Biochemist: The site on molybdopterin adenylyltransferase is mostly helical, with acidic side chains lying among hydrophobic ones. How does a binder cover such a surface when burying a carboxylate costs it its water?

The target sequence is: MIQNDRELPPAADRRTTDADGHDCIDPLGVAIVTVSSSRGDGVEKTPSDPSGDAIASILIEAGHVVTSRRMIPDDYVRIKTTVSDCLDSPDVDLVVTTGGTGVTVDDVTPDAASELFDRELPGFGEAFRWLSWEEVRTRIVSTRATAGIARDVPVFVLPGSENAVGLATAEIIAEEAPHLAGLATSHEVE

The starting minibinder, of 63 residues, is: MEKLSPKRARNGEAFGRYLYRKALVENGVDPEEAERIVDAVHSAARARGYYITGRDMKRILAQ

Co-folded model of the target and the binder:
Amino acid sequence: MIQNDRELPPAADRRTTDADGHDCIDPLGVAIVTVSSSRGDGVEKTPSDPSGDAIASILIEAGHVVTSRRMIPDDYVRIKTTVSDCLDSPDVDLVVTTGGTGVTVDDVTPDAASELFDRELPGFGEAFRWLSWEEVRTRIVSTRATAGIARDVPVFVLPGSENAVGLATAEIIAEEAPHLAGLATSHEVE
Amino acid sequence: MEKLSPKRARNGEAFGRYLYRKALVENGVDPEEAERIVDAVHSAARARGYYITGRDMKRILAQ
């Protein structure tokens, strides 16, 4: 249905320039990590992942290739090692996580992922909460969605709800990730 | 309404397309037929000069 049957071209063939003259990586190789402890009990033969499905659908329609999808529990070490493993893959130019961004003791994804950030991107959190204001008003206070650059790869840390990830992916990530990935790797082109 | 490039229009309607497709399939529409319906609806909107966002689609599908 969606065109994830395209192969990801070699990295050198994916560096391009957008209409405004900005360096980009397009298509992106995308890793999606779903953080949820409620999905392993065997109620369904295949665990459902509506938020991961929304992220994948939107990015594939934007022309990108989802090269990895993983579902893991709300565990600090598991999240950190899984994101780190994605960053080590040569076919990953973008990592998107979903889940674990609230304020409870189990909401550890921003904490685990941000340990990997070389540079934070506070503009993402600002833009996301701006968009979310129209949806949930003051409840934006309790979300800790964030983003950063880790080992030259953009990493976006999203809430677990299908609506939140669909909004962020369509309105922010699909628009900005190619350019962010291009900037993060620009030193490699010299 | 501001004119959008084809890529930006596609990005802007992608969540709405996902939601509509999912709703059709959950109500028993064959996935290929669901895709055709979603394409037709979004193409009709683009022909009239706008795109249907995820917000718009949620409002349309309100349960």

Structural biologist: All structures and binding effects here are computed, not measured. The binder meets the target with helices 1 and 3. Each variant is made from, and compared with, the best so far, which we call the working design.

Biochemist: What does R17Y/R55F do?

Structural biologist: It is expected to give a much weaker binder. R17, on binder helix 1, forms a salt bridge with target E61, while R55, on helix 3, pairs with target E135 and hydrogen-bonds to the L131 backbone. Aromatic rings cannot replace those charges, which may be the trouble, but the variant has no reliable bound model.

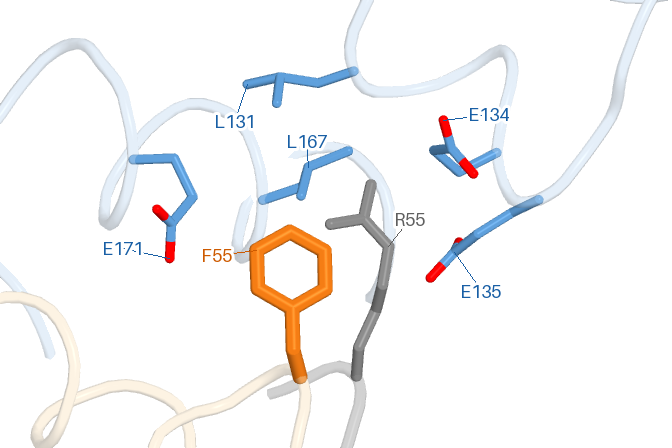
R55F near target L131, E134 and E135, with the old side chain gray, the new one orange and target residues blue. The close-ups each come from a single predicted structure, whose polar contacts are dashed; the text goes by what most predictions agree on, which may be fewer bonds.

Biochemist: And Y18W, on helix 1?

Structural biologist: A weaker binder is expected. Tryptophan keeps tyrosine's contacts with target D53, A54, S57 and E162, but loses the hydrogen bond to the P50 backbone. That bond probably matters, since a new contact between binder R8 and target E175 does not compensate.

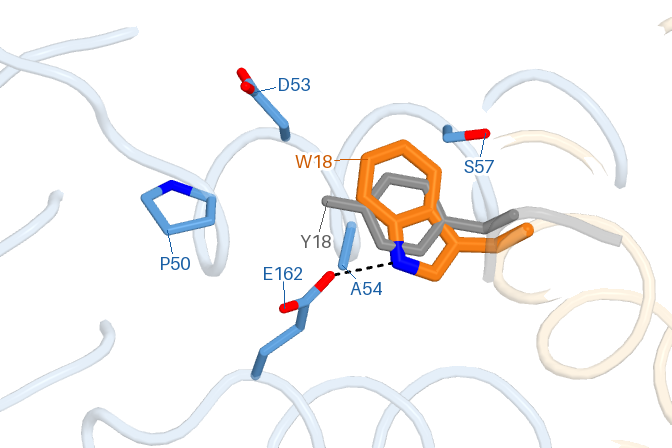
Y18W beside target P50, D53, A54, S57 and E162.

Biochemist: How about K58Q, on helix 3?

Structural biologist: That is expected to be a far weaker binder. Lysine pairs with target E135 and both touches and hydrogen-bonds to N163. Glutamine may suffer from being polar without the charge, though the variant's placement is too uncertain to tell.

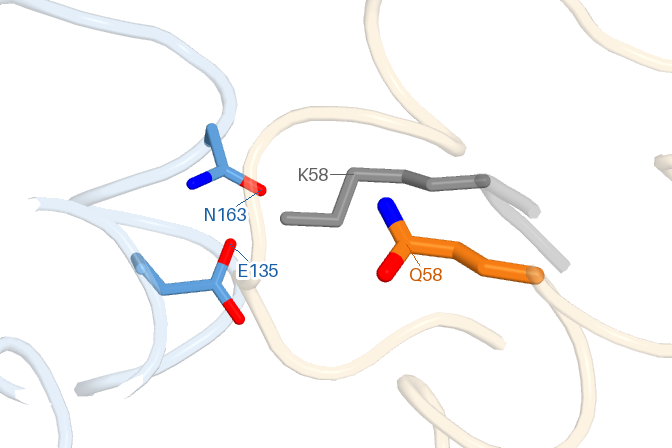
K58Q, laid onto the earlier design's pose, with target E135 and N163.

Biochemist: What happens with N11Y/K58L?

Structural biologist: Predicted binding is about the same, so the start remains the working design. On helix 1, Y11 trades asparagine's hydrogen bond to target E175 for broader packing against A62, A170, A174 and E175. Binder L58 gives up the salt bridge to target E135 and rests against N163 and L167. The mutations could each be neutral, or could cancel.

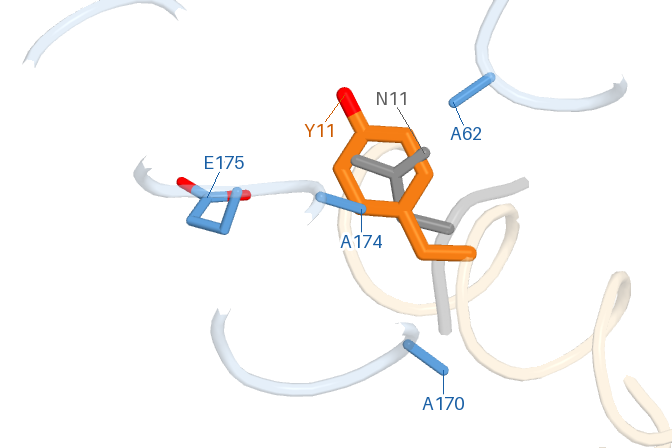
N11Y with target A62, A170, A174 and E175.

Biochemist: And G16A/V25L?

Structural biologist: This is expected to be a stronger binder, and it becomes the working design. Neither position holds a steady target contact before or after, so contacts don't explain it. Alanine and leucine favor helices more than glycine and valine do, so the pair may stabilize helix 1.

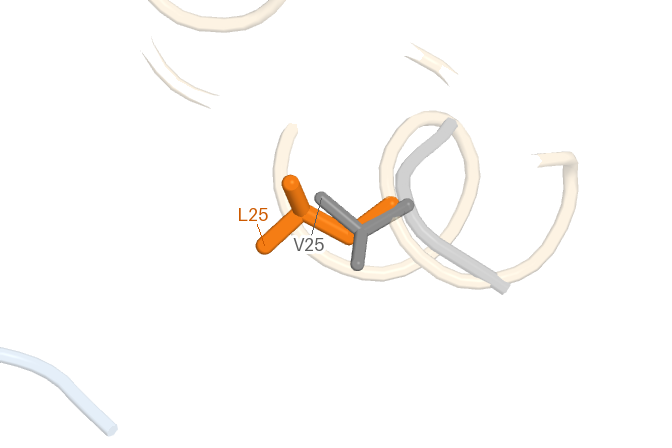
V25L, with no target residue close enough to be drawn.

Biochemist: What about R21E?

Structural biologist: The prediction is a weaker binder. R21 reaches from helix 1 to form a salt bridge with target E61, whereas glutamate finds no lasting partner. Reversing the charge presumably turns attraction into repulsion.

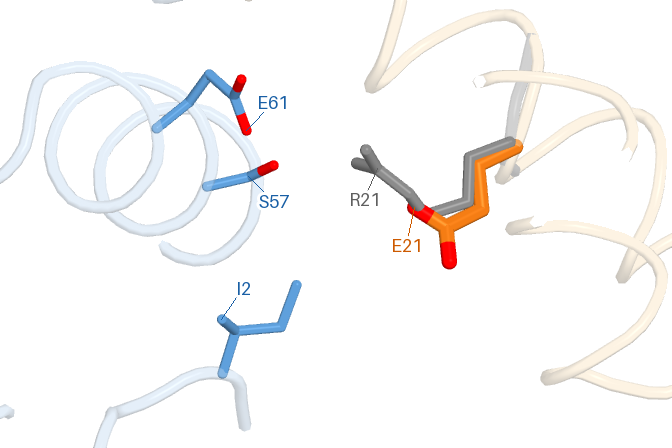
R21E near target I2, S57 and E61.

Biochemist: And R21Y/K22A?

Structural biologist: Expect a much weaker binder. These neighbors on helix 1 pair with target E61 and E162, respectively, and both charges disappear. That is a plausible cause, but no trustworthy pose emerges, and their shares cannot be separated.

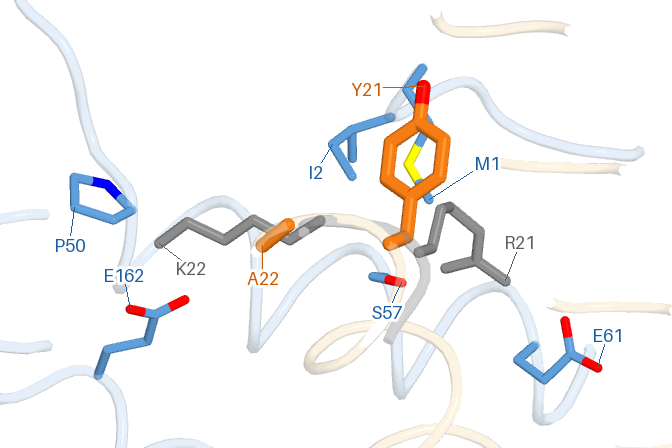
R21Y/K22A with target residues including S57, E61 and E162.

Biochemist: What does R17A do?

Structural biologist: It is expected to make a far weaker binder. Alanine hardly reaches target E61, and binder R21 loses its salt bridge to that glutamate too. Although binder A14 now touches it, R17 appears to be what secures the charge pairing here.

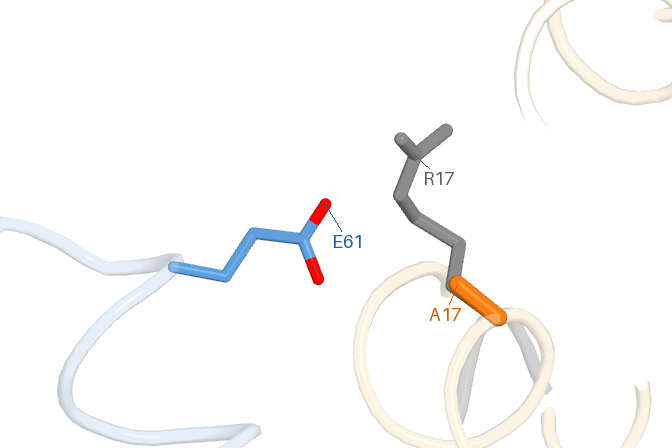
R17A beside target E61.

Biochemist: How does R8E/N11E fare?

Structural biologist: It comes out as a much weaker binder in the predictions. On helix 1, R8 grazes target E175, while N11 hydrogen-bonds to it and lies against target A174. The new contacts cannot be modelled with confidence, but carboxylates placed beside that glutamate would likely be repelled.

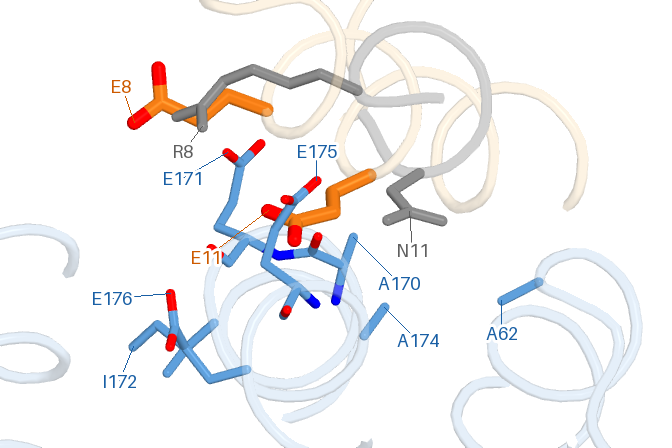
R8E/N11E, laid onto the earlier design's pose, near target E171, A174, E175 and E176.

Biochemist: And K58M?

Structural biologist: A stronger binder is expected, so M58 joins the working design. Methionine loses lysine's salt bridge and hydrogen bond but lies along target E135, N163 and L167, while binder R59 picks up a salt bridge to target E135. The charge at 58 thus seems dispensable when replaced by nonpolar packing, which glutamine is poorly suited to provide.

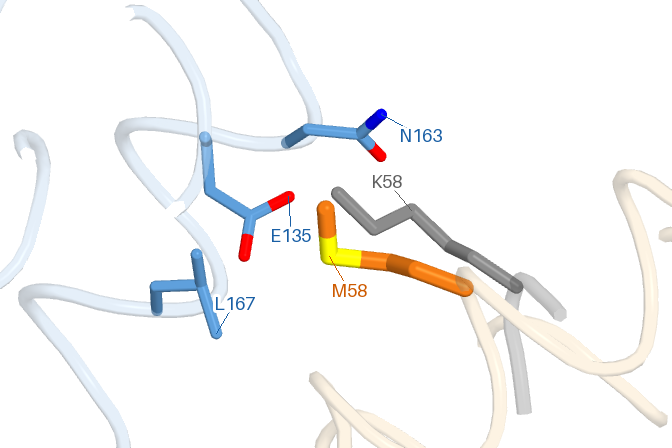
K58M with target E135, N163 and L167.

Biochemist: What about K7Y/F15Y, both on helix 1?

Structural biologist: That variant is expected to be a far weaker binder. Position 7 exchanges its salt bridge to target D26 for contacts with A174 and E175. Binder Y15 retains the packing against target I58, N163, G166 and L167, adding hydrogen bonds to N163 and the E162 backbone. Binder M58 also leaves target E135. The lost charge or the cost of burying a hydroxyl could outweigh the new bonds.

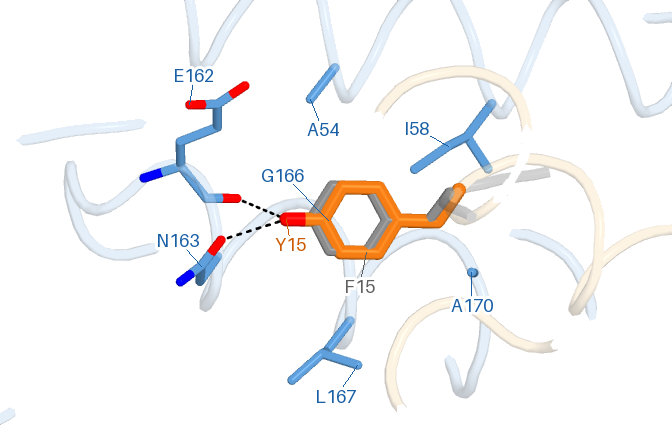
F15Y among target I58, E162, N163, G166 and L167.

Biochemist: And F15Q?

Structural biologist: Again, a much weaker binder is predicted. Glutamine still touches target I58 and G166 and hydrogen-bonds to the N163 backbone, but loses L167. Binder R55, M58 and R59 also lose interactions with target E135. I infer that this patch needs a large nonpolar ring, which may help seat helix 3 as well.

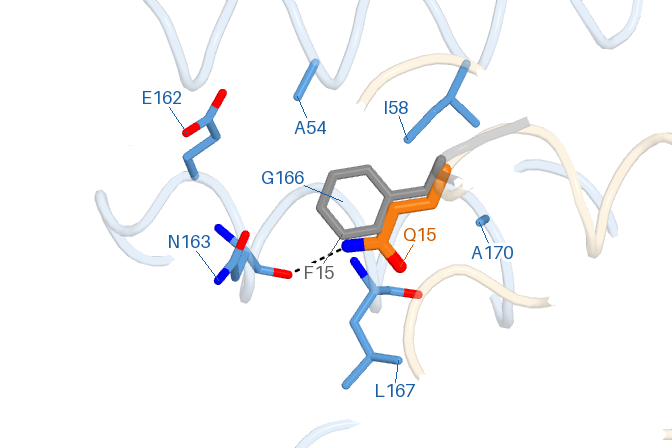
F15Q among target I58, N163, G166 and L167.

Biochemist: What comes of L19M/R21A?

Structural biologist: It is expected to be a weaker binder. Binder L19 only brushes target E162 and N163, and methionine brushes just N163. Binder R21 by now merely skims target S57, and its replacement contacts target M1. Binder R55 also slips off target E134. These modest shifts offer no clear explanation.

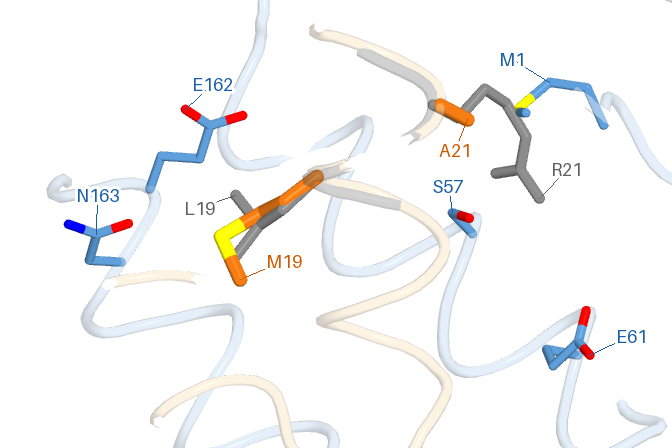
L19M/R21A with target M1, S57, E61, E162 and N163.

Biochemist: And Y18V/R55A?

Structural biologist: The expected result is a far weaker binder. Of tyrosine's broad packing and hydrogen bonds, valine retains only a contact with target A54. Alanine at 55 loses the salt bridge to target E135, the packing on E134 and the bond to the L131 backbone. Both helices lose reach, and either loss could dominate.

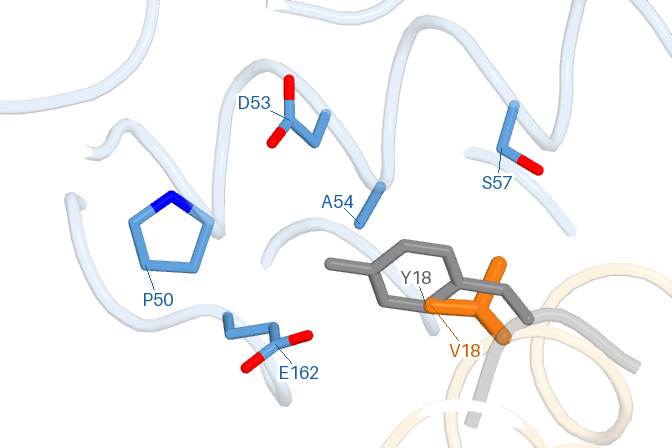
Y18V beside target P50, D53, A54, S57 and E162.

Biochemist: What does A14G do?

Structural biologist: It yields a weaker binder, by prediction. The alanine methyl on helix 1 sits against target I58 and E61, which glycine scarcely touches. Lost packing and a more flexible helix may both contribute.

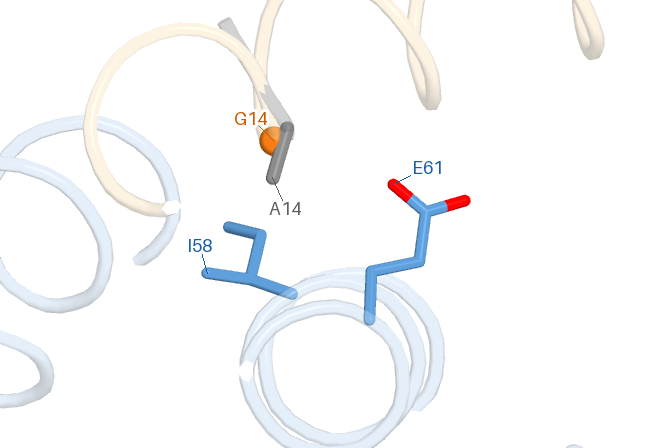
A14G next to target I58 and E61.

Biochemist: How about G12A/M58L?

Structural biologist: This is expected to be a stronger binder, and both mutations enter the working design. Binder G12 grazes target A170, while alanine has no steady contact and may instead stiffen helix 1. Leucine at 58 keeps methionine's packing against target N163 and L167 but drops E135. The contacts show no obvious gain, and neither mutation can take sole credit.

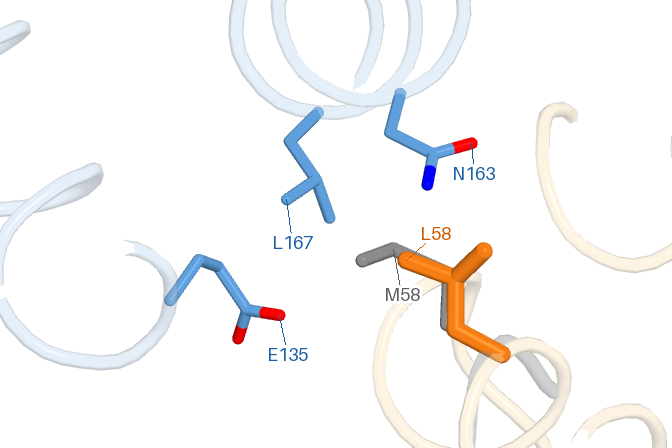
M58L with target E135, N163 and L167.

Biochemist: And R10H, on helix 1?

Structural biologist: Here a weaker binder is expected. Arginine only skims target E61, whereas histidine hydrogen-bonds to its backbone. However, that glutamate loses its salt bridge with binder R17 and its packing with binder A14, apparently a poor exchange.

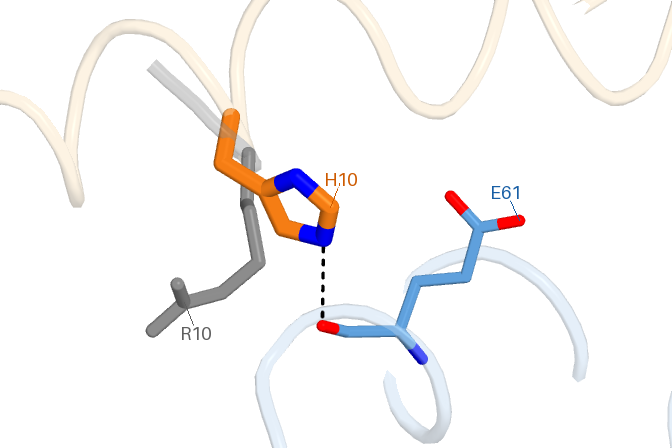
R10H beside target E61.

Biochemist: What about L25H?

Structural biologist: It is expected to be a comparable binder, and the working design keeps leucine. Neither side chain holds a steady target contact. This tolerance hints that G16A mattered more in the earlier pair, although no variant isolates it.

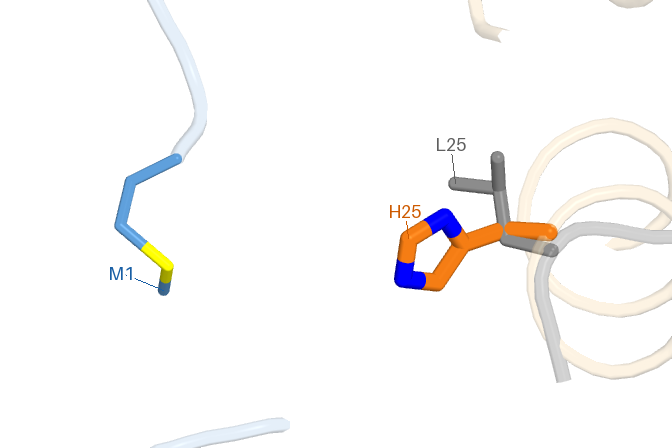
L25H with target M1.

Biochemist: Which design comes out best overall?

Structural biologist: The one carrying G12A/G16A/V25L/K58L. It is expected to be a much stronger binder than the start, and its interface is modelled with confidence.

Its sequence is: MEKLSPKRARNAEAFARYLYRKALLENGVDPEEAERIVDAVHSAARARGYYITGRDMLRILAQ

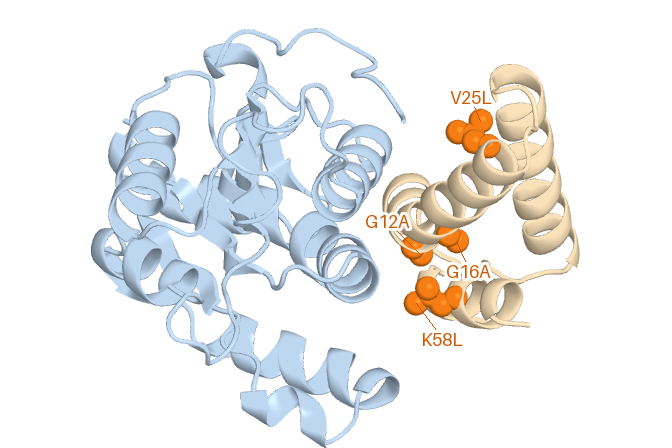
The whole final complex, with the target pale blue, the binder pale orange and side chains that differ from the start as orange spheres.

Biochemist: So what does this target want from a binder?

Structural biologist: The predictions favor a closely packed center bordered by positive charges. In the center, binder F15 supplies a nonpolar ring for target I58, G166 and L167, and binder A14 a methyl for target I58 and E61. Binder Y18 combines broad packing with hydrogen bonds to target E162 and the P50 backbone. At binder position 58, leucine or methionine suits target N163 and L167.

Around these, the predictions favor binder R17 against target E61, the charge pair with the clearest support. The best design also pairs binder K7, R8 and K22 with target D26, E175 and E162, respectively, and binder R55 and R59 with target E135, though their individual worth is not isolated. Helix-forming residues are favored at binder positions 12 and 16, with the caveat that each arrives alongside another mutation.

The predictions argue against acidic residues facing the target's glutamates, removing the basic partners of those glutamates, glutamine at 15 or 58, tryptophan at 18 and glycine at 14. They also warn against gaining a hydrogen bond at the expense of existing packing or a salt bridge.